A minibinder against a bacterial peroxiredoxin

The target is a bacterial protein annotated as a peroxiredoxin. Its binding site is a mostly helical surface of small side chains and an isoleucine, bordered by a stretch containing two lysines and a proline.

Target sequence: MSEKLSIVLFSGTVDKLMAASVLASGAAAMQKEVTIFATFYGLFALRKGDWKQNRRVSKDFEEYGAQFLQAMEAKKAPSWLETLQTAIDIGNVKVKACGLTMDLLSIKLEDLEPIVSEIVGVAHFIEEASDGQIIFL

Starting binder, 91 residues: NEAAELIRILRRLARRLERQHIDSYYIRERIAQSILLGLSGARAVLRHEAEDAENGSISEEERRRRREERRKRIRAIRKLIREIEETFDEQ

At the start, Leu37 on binder helix 2 rests against target Ala28, Ala29, Thr86 and Ile90, with the binder's Gln33 and Ser40 making hydrogen bonds on either side. Tyr26 and Arg30 of the same helix meet the target from Lys75 to Pro78, while binder helix 3 covers target Ile90.

All structures and outcomes here are computed predictions, and real binding may differ. Each mutant is made in the template, meaning the best design so far, and all substitutions are in the binder.

Mutant 1. Predicted binding strength for Leu36Asn is higher than for the starting template. Both side chains, on helix 2, only graze target Ala29, so the contacts do not explain the gain. A polar residue may suit this peripheral position better. Asn36 is carried forward.

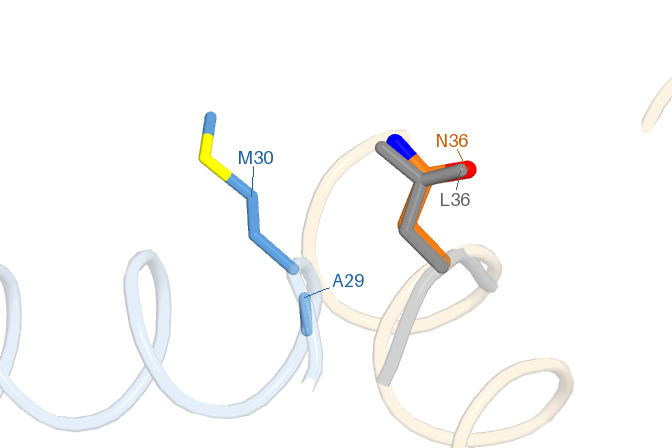
Leu36Asn beside target Ala29 and Met30, with the old side chain gray, the new one orange and target residues blue. The close-ups each come from a single predicted structure, whose polar contacts are dashed; the text goes by what most predictions agree on, which may be fewer bonds.

Mutant 2. Asn55Asp, placed in the template, seems inconsequential for predicted binding. This loop position makes no lasting contact with the target as either an amide or an acid, and the template keeps Asn55.

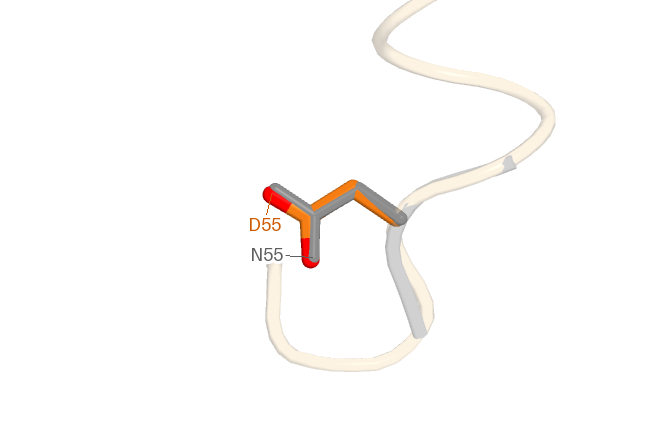
Asn55Asp, with no target residue near enough to draw.

Mutant 3. With Glu54Thr introduced, modelled affinity holds steady. Neither residue at this helix 2 position engages the target, which probably explains why the charge is dispensable. The substitution is not retained.

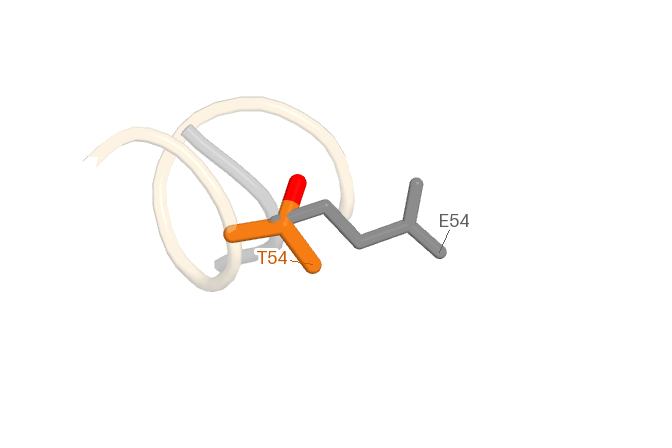
Glu54Thr, with no target residue within drawing range.

Mutant 4. Binding for Leu80Lys is predicted to be weaker than for the template. Leu80 on helix 3 lies against target Thr86 and Ile90. Lysine keeps only the Ile90 contact, and binder Ala76 also loses its hold on that residue. A charged tip seems a poor replacement for leucine on this largely nonpolar patch.

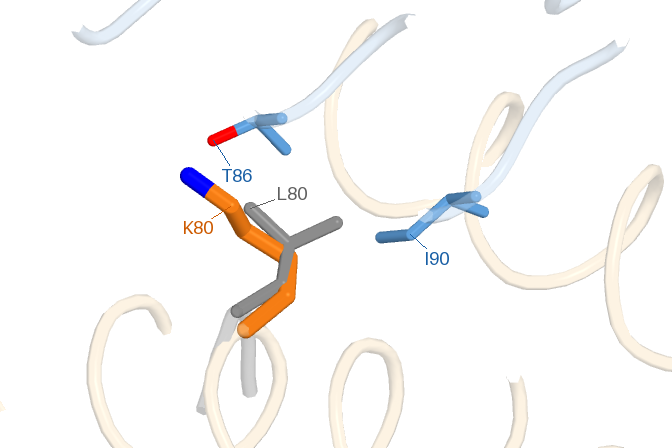
Leu80Lys with target Thr86 and Ile90.

Mutant 5. Glu90Phe appears to make no real difference to computed binding. The binder's Glu90, at the end of helix 3, forms a salt bridge with target Lys76, and phenylalanine packs against that lysine instead. The two interactions may be comparable, or both may matter little. Glu90 stays.

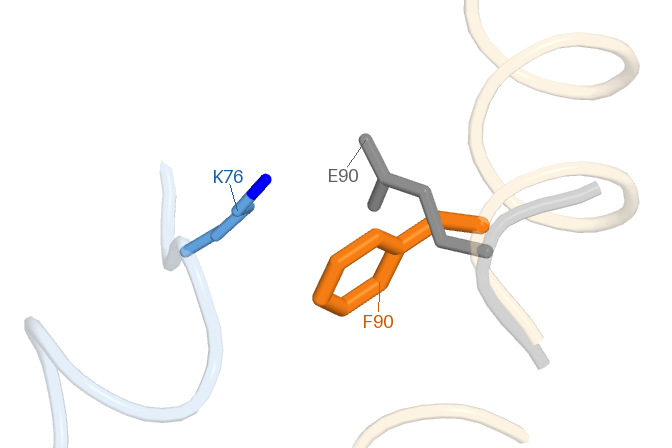
Glu90Phe with target Lys76.

Mutant 6. With Ser24Lys introduced, predicted affinity falls sharply. Ser24, in a binder loop, brushes target Lys75, whereas lysine finds no stable partner. Elsewhere, binder Tyr26 leaves target Ala77, binder Arg30 loses its hydrogen bond to the target's Lys76 backbone, and binder Leu80 leaves target Thr86. A longer, positive side chain near the target's lysines may shift the whole binder.

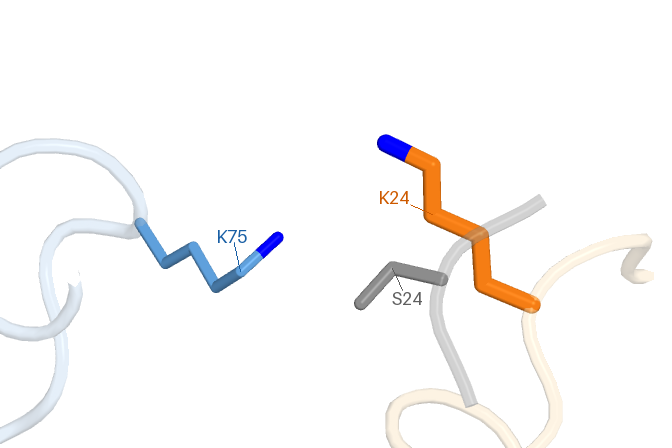
Ser24Lys with target Lys75.

Mutant 7. Expected binding strength for Arg47Ala is level with the template. Arg47 on helix 2 has only a glancing contact with target Gln31, which alanine gives up at no apparent cost. The template is unchanged.

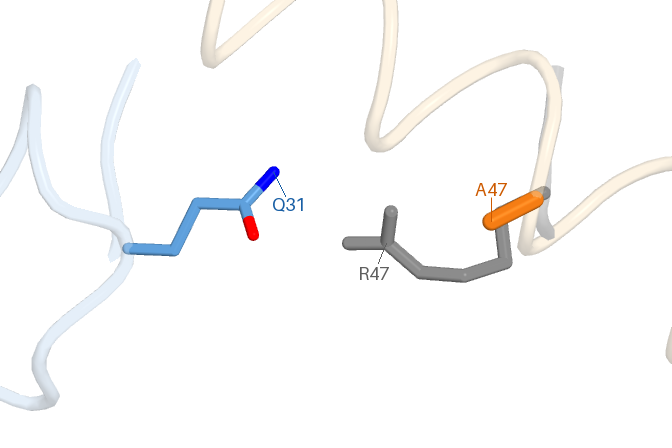
Arg47Ala with target Gln31.

Mutant 8. Asn36Ile seems highly unfavorable to predicted binding. Asn36 just reaches target Ala29, but the mutant cannot be placed reliably on the target, so its contacts are unknown. Both leucine and isoleucine trail asparagine here, suggesting a preference for polarity. Isoleucine's branching close to the backbone may add a problem of fit.

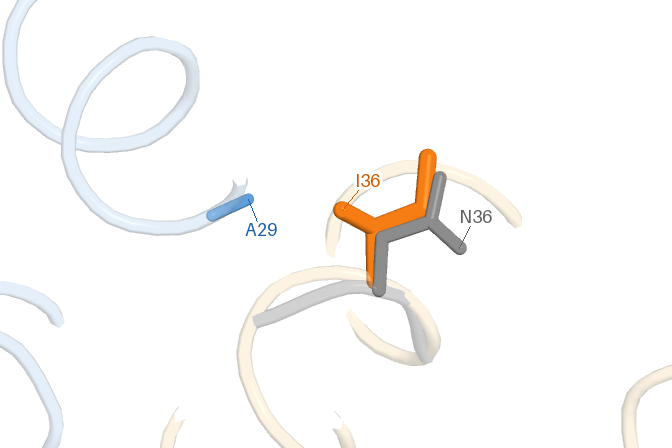
Asn36Ile laid onto the template's pose, beside target Ala29.

Mutant 9. With Glu90Gln introduced, computed affinity is about the same. The salt bridge to target Lys76 gives way to a faint touch. Taken with Glu90Phe, this suggests that the charge pair contributes little, as is common for exposed salt bridges. The template keeps glutamate.

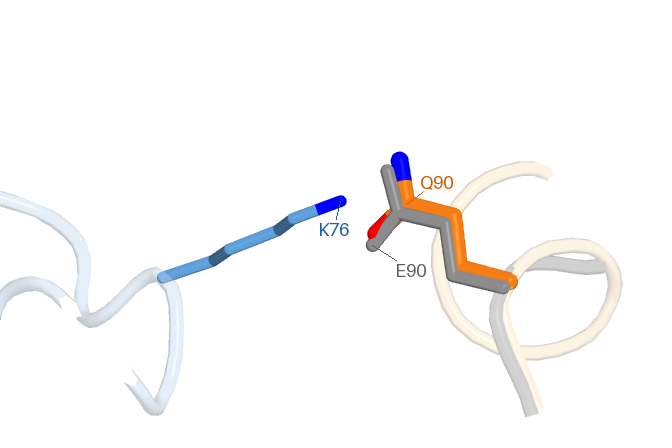
Glu90Gln with target Lys76.

Mutant 10. Predicted binding strength for Ser40Trp is lower than for the template. Ser40 on helix 2 hydrogen-bonds to the backbone of target Ala28 and sits against Ala29. Tryptophan instead spreads over target Gln31, Ile90, Gly91 and Asn92, and binder Arg73 loses contact with Ile90. The broader packing apparently fails to repay what the large ring displaces.

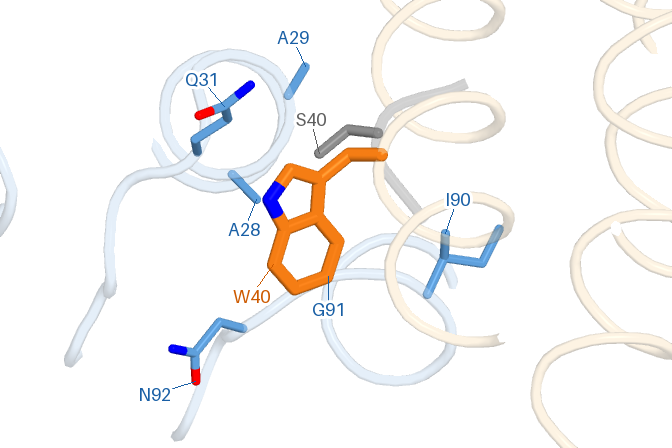
Ser40Trp with target Ala28, Ala29, Gln31, Ile90, Gly91 and Asn92.

Mutant 11. Leu37Ile, placed in the template, is predicted to be unfavorable to binding. At the center of the interface, isoleucine retains target Ala29 and Ile90 and picks up Ala87, but loses Ala28 and Thr86. Since the two side chains match in size and are both hydrophobic, shape is the likely cause.

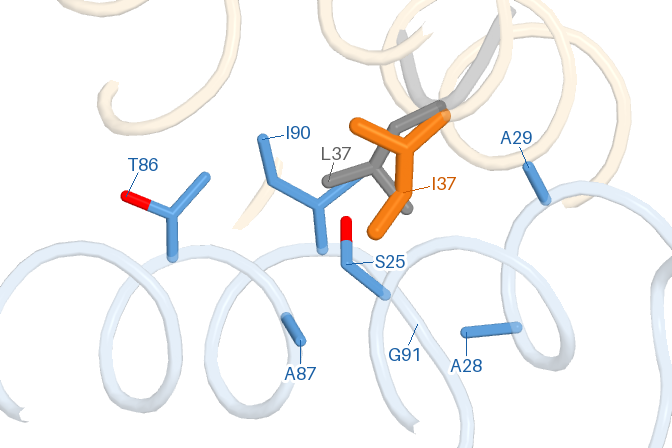
Leu37Ile among target residues including Ala28, Ala29, Thr86, Ala87 and Ile90.

Mutant 12. With Leu37Trp introduced, modelled affinity drops steeply. Leucine fits among target Ala28, Ala29, Thr86 and Ile90, while the tryptophan mutant yields no trustworthy bound arrangement. The ring is probably too large for a space that already distinguishes leucine from its isomer.

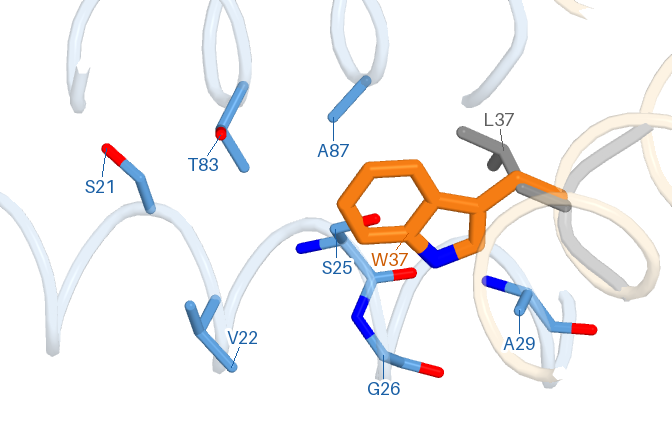
Leu37Trp laid onto the template's pose, near target residues including Val22, Ser25, Gly26, Ala29 and Ala87.

Mutant 13. Computed binding for Arg30Val is weaker than for the template. Arg30 on helix 2 hydrogen-bonds to the backbone of target Lys76 and lies against Pro78. Valine does neither, presumably because it is too short. A new contact between binder Tyr26 and target Met18 does not make up the difference.

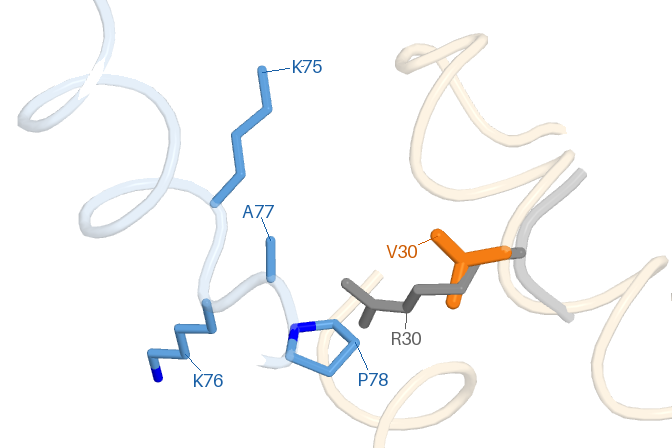
Arg30Val with target Lys75, Lys76, Ala77 and Pro78.

Mutant 14. Gln33Phe seems unfavorable to modelled binding. Gln33 on helix 2, though hydrogen-bonded in the starting design, only skims target Val22, Ser25 and Gly26 in this template. Phenylalanine presses more closely on Ser25 and Gly26, but a rigid nonpolar ring may be a poor partner for the hydroxyl and backbone there.

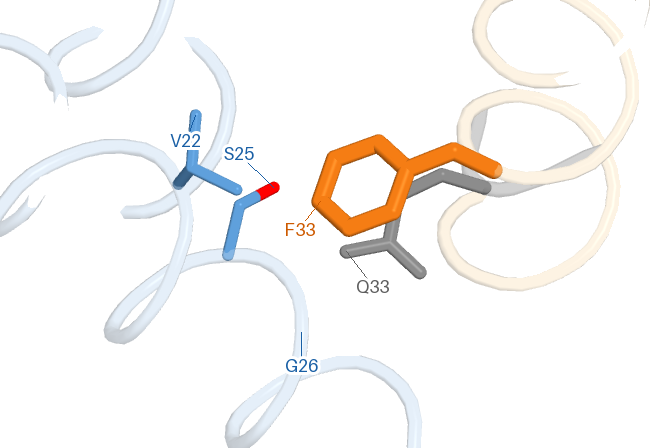
Gln33Phe with target Val22, Ser25 and Gly26.

Mutant 15. With Glu61Ala introduced, expected affinity holds level. This helix 3 position has no persistent target contact before or after, and the substitution is not kept.

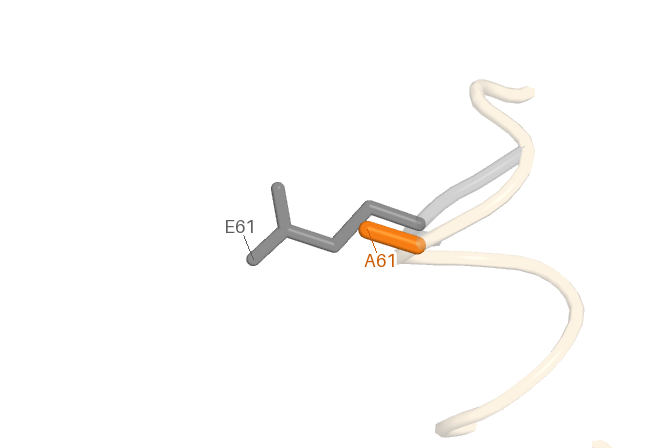
Glu61Ala, with no target residue close enough to show.

Mutant 16. Predicted binding strength for Gln33Arg is higher than for the template. Where glutamine makes only light contact, arginine packs along target Val22, Ser25 and Gly26 and hydrogen-bonds to Ser25. Its flexible stem can cover these small residues while its tip supplies the hydrogen bond that phenylalanine cannot, which plausibly explains the gain. Arg33 joins Asn36 in the template.

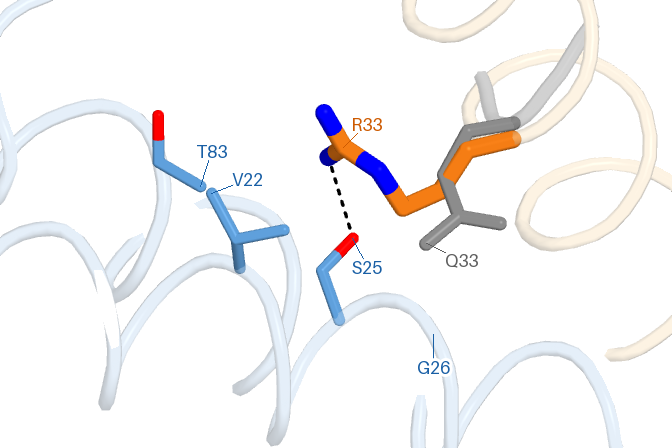
Gln33Arg with target Val22, Ser25, Gly26 and Thr83.

Mutant 17. Arg30His, placed in the new template, appears unfavorable to predicted binding. Arg30 now simply rests on target Pro78, as does histidine. The losses lie elsewhere: binder Arg33 drops its hydrogen bond to target Ser25, and binder Glu90 its salt bridge to target Lys76. Together with Arg30Val, this suggests that arginine's reach helps seat the binder.

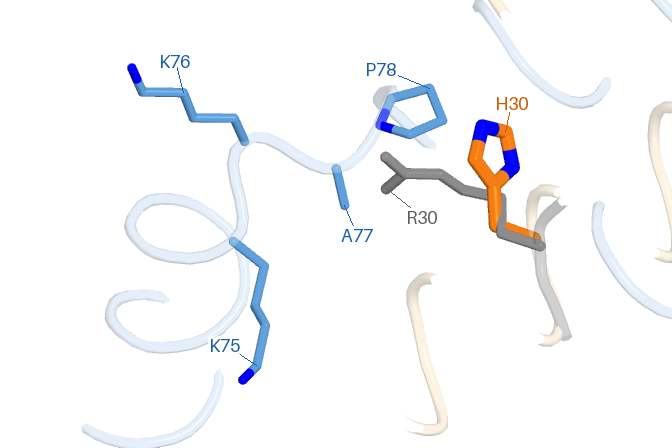
Arg30His with target Lys75, Lys76, Ala77 and Pro78.

Mutant 18. With Gly41Ala introduced, computed affinity falls by a wide margin. Gly41 on helix 2 scarcely meets target Ile90, and the added methyl bears directly on it. Binder Arg73 gains a hydrogen bond to the target's Asp89 backbone, but binder Arg33 and Ser40 lose theirs to target Ser25 and Ala28, and binder Leu80 leaves target Thr86. The methyl probably acts as a wedge between closely fitted surfaces.

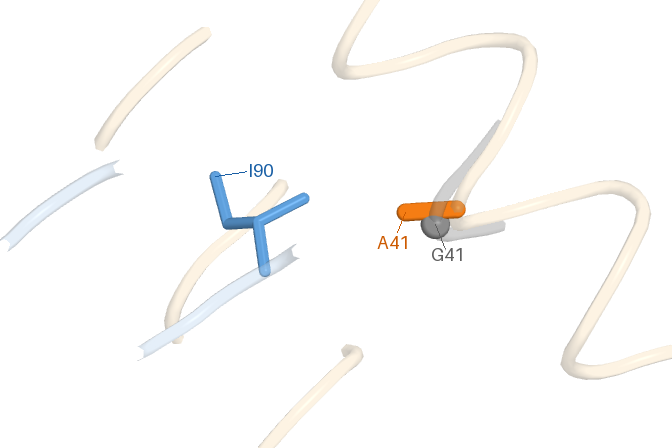
Gly41Ala with target Ile90.

Mutant 19. Modelled binding strength for Ser40Tyr is level with the template. Tyrosine trades serine's contacts with target Ala28 and Ala29 for packing on Gln31 and Gly91, and binder Arg73 loses target Ile90. Tryptophan incurs the same losses in the earlier template, so tyrosine may fare better because its smaller ring stays off Ile90. Ser40 remains.

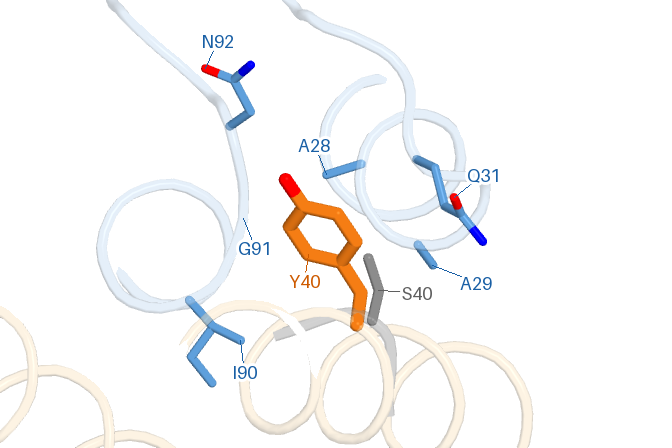
Ser40Tyr with target Ala28, Ala29, Gln31, Ile90, Gly91 and Asn92.

The best design overall is Gln33Arg + Leu36Asn. It is predicted to bind far better than the starting binder, and its interface is modelled with confidence.

Final sequence: NEAAELIRILRRLARRLERQHIDSYYIRERIARSINLGLSGARAVLRHEAEDAENGSISEEERRRRREERRKRIRAIRKLIREIEETFDEQ

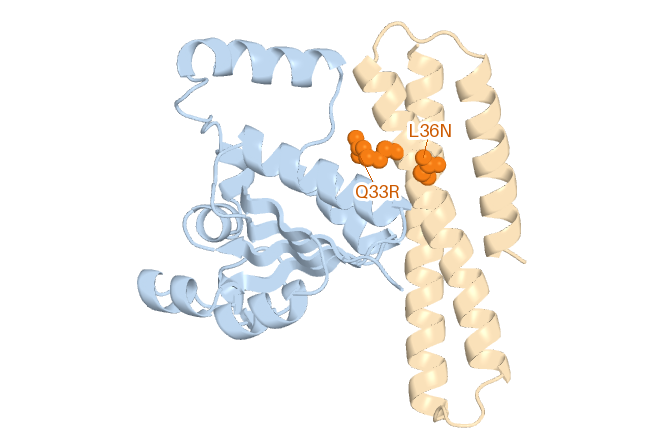
The final complex, with the target pale blue, the binder pale orange and the side chains of Gln33Arg + Leu36Asn as orange spheres.

The predictions favor a closely fitted nonpolar center around target Ile90. On the binder, this means leucine at 37, a hydrophobic residue such as leucine at 80, and glycine at 41 to leave room. Binder Arg73, Ala76 and Ile77 complete the patch, and Tyr26 covers target Met72, Lys75 and Ala77, though none of these four binder positions is tested by substitution.

Around that center, the favored binder residues are polar: arginine at 33 to pack and bond at target Ser25, arginine at 30 to reach target Pro78, and asparagine at 36. Binder position 40 accepts serine or tyrosine, while 47, 54, 55, 61 and 90 are indifferent to the substitutions tried. The choices to avoid are lysine at 24 or 80, valine or histidine at 30, phenylalanine at 33, isoleucine at 36 or 37, tryptophan at 37 or 40, and even an added methyl at 41.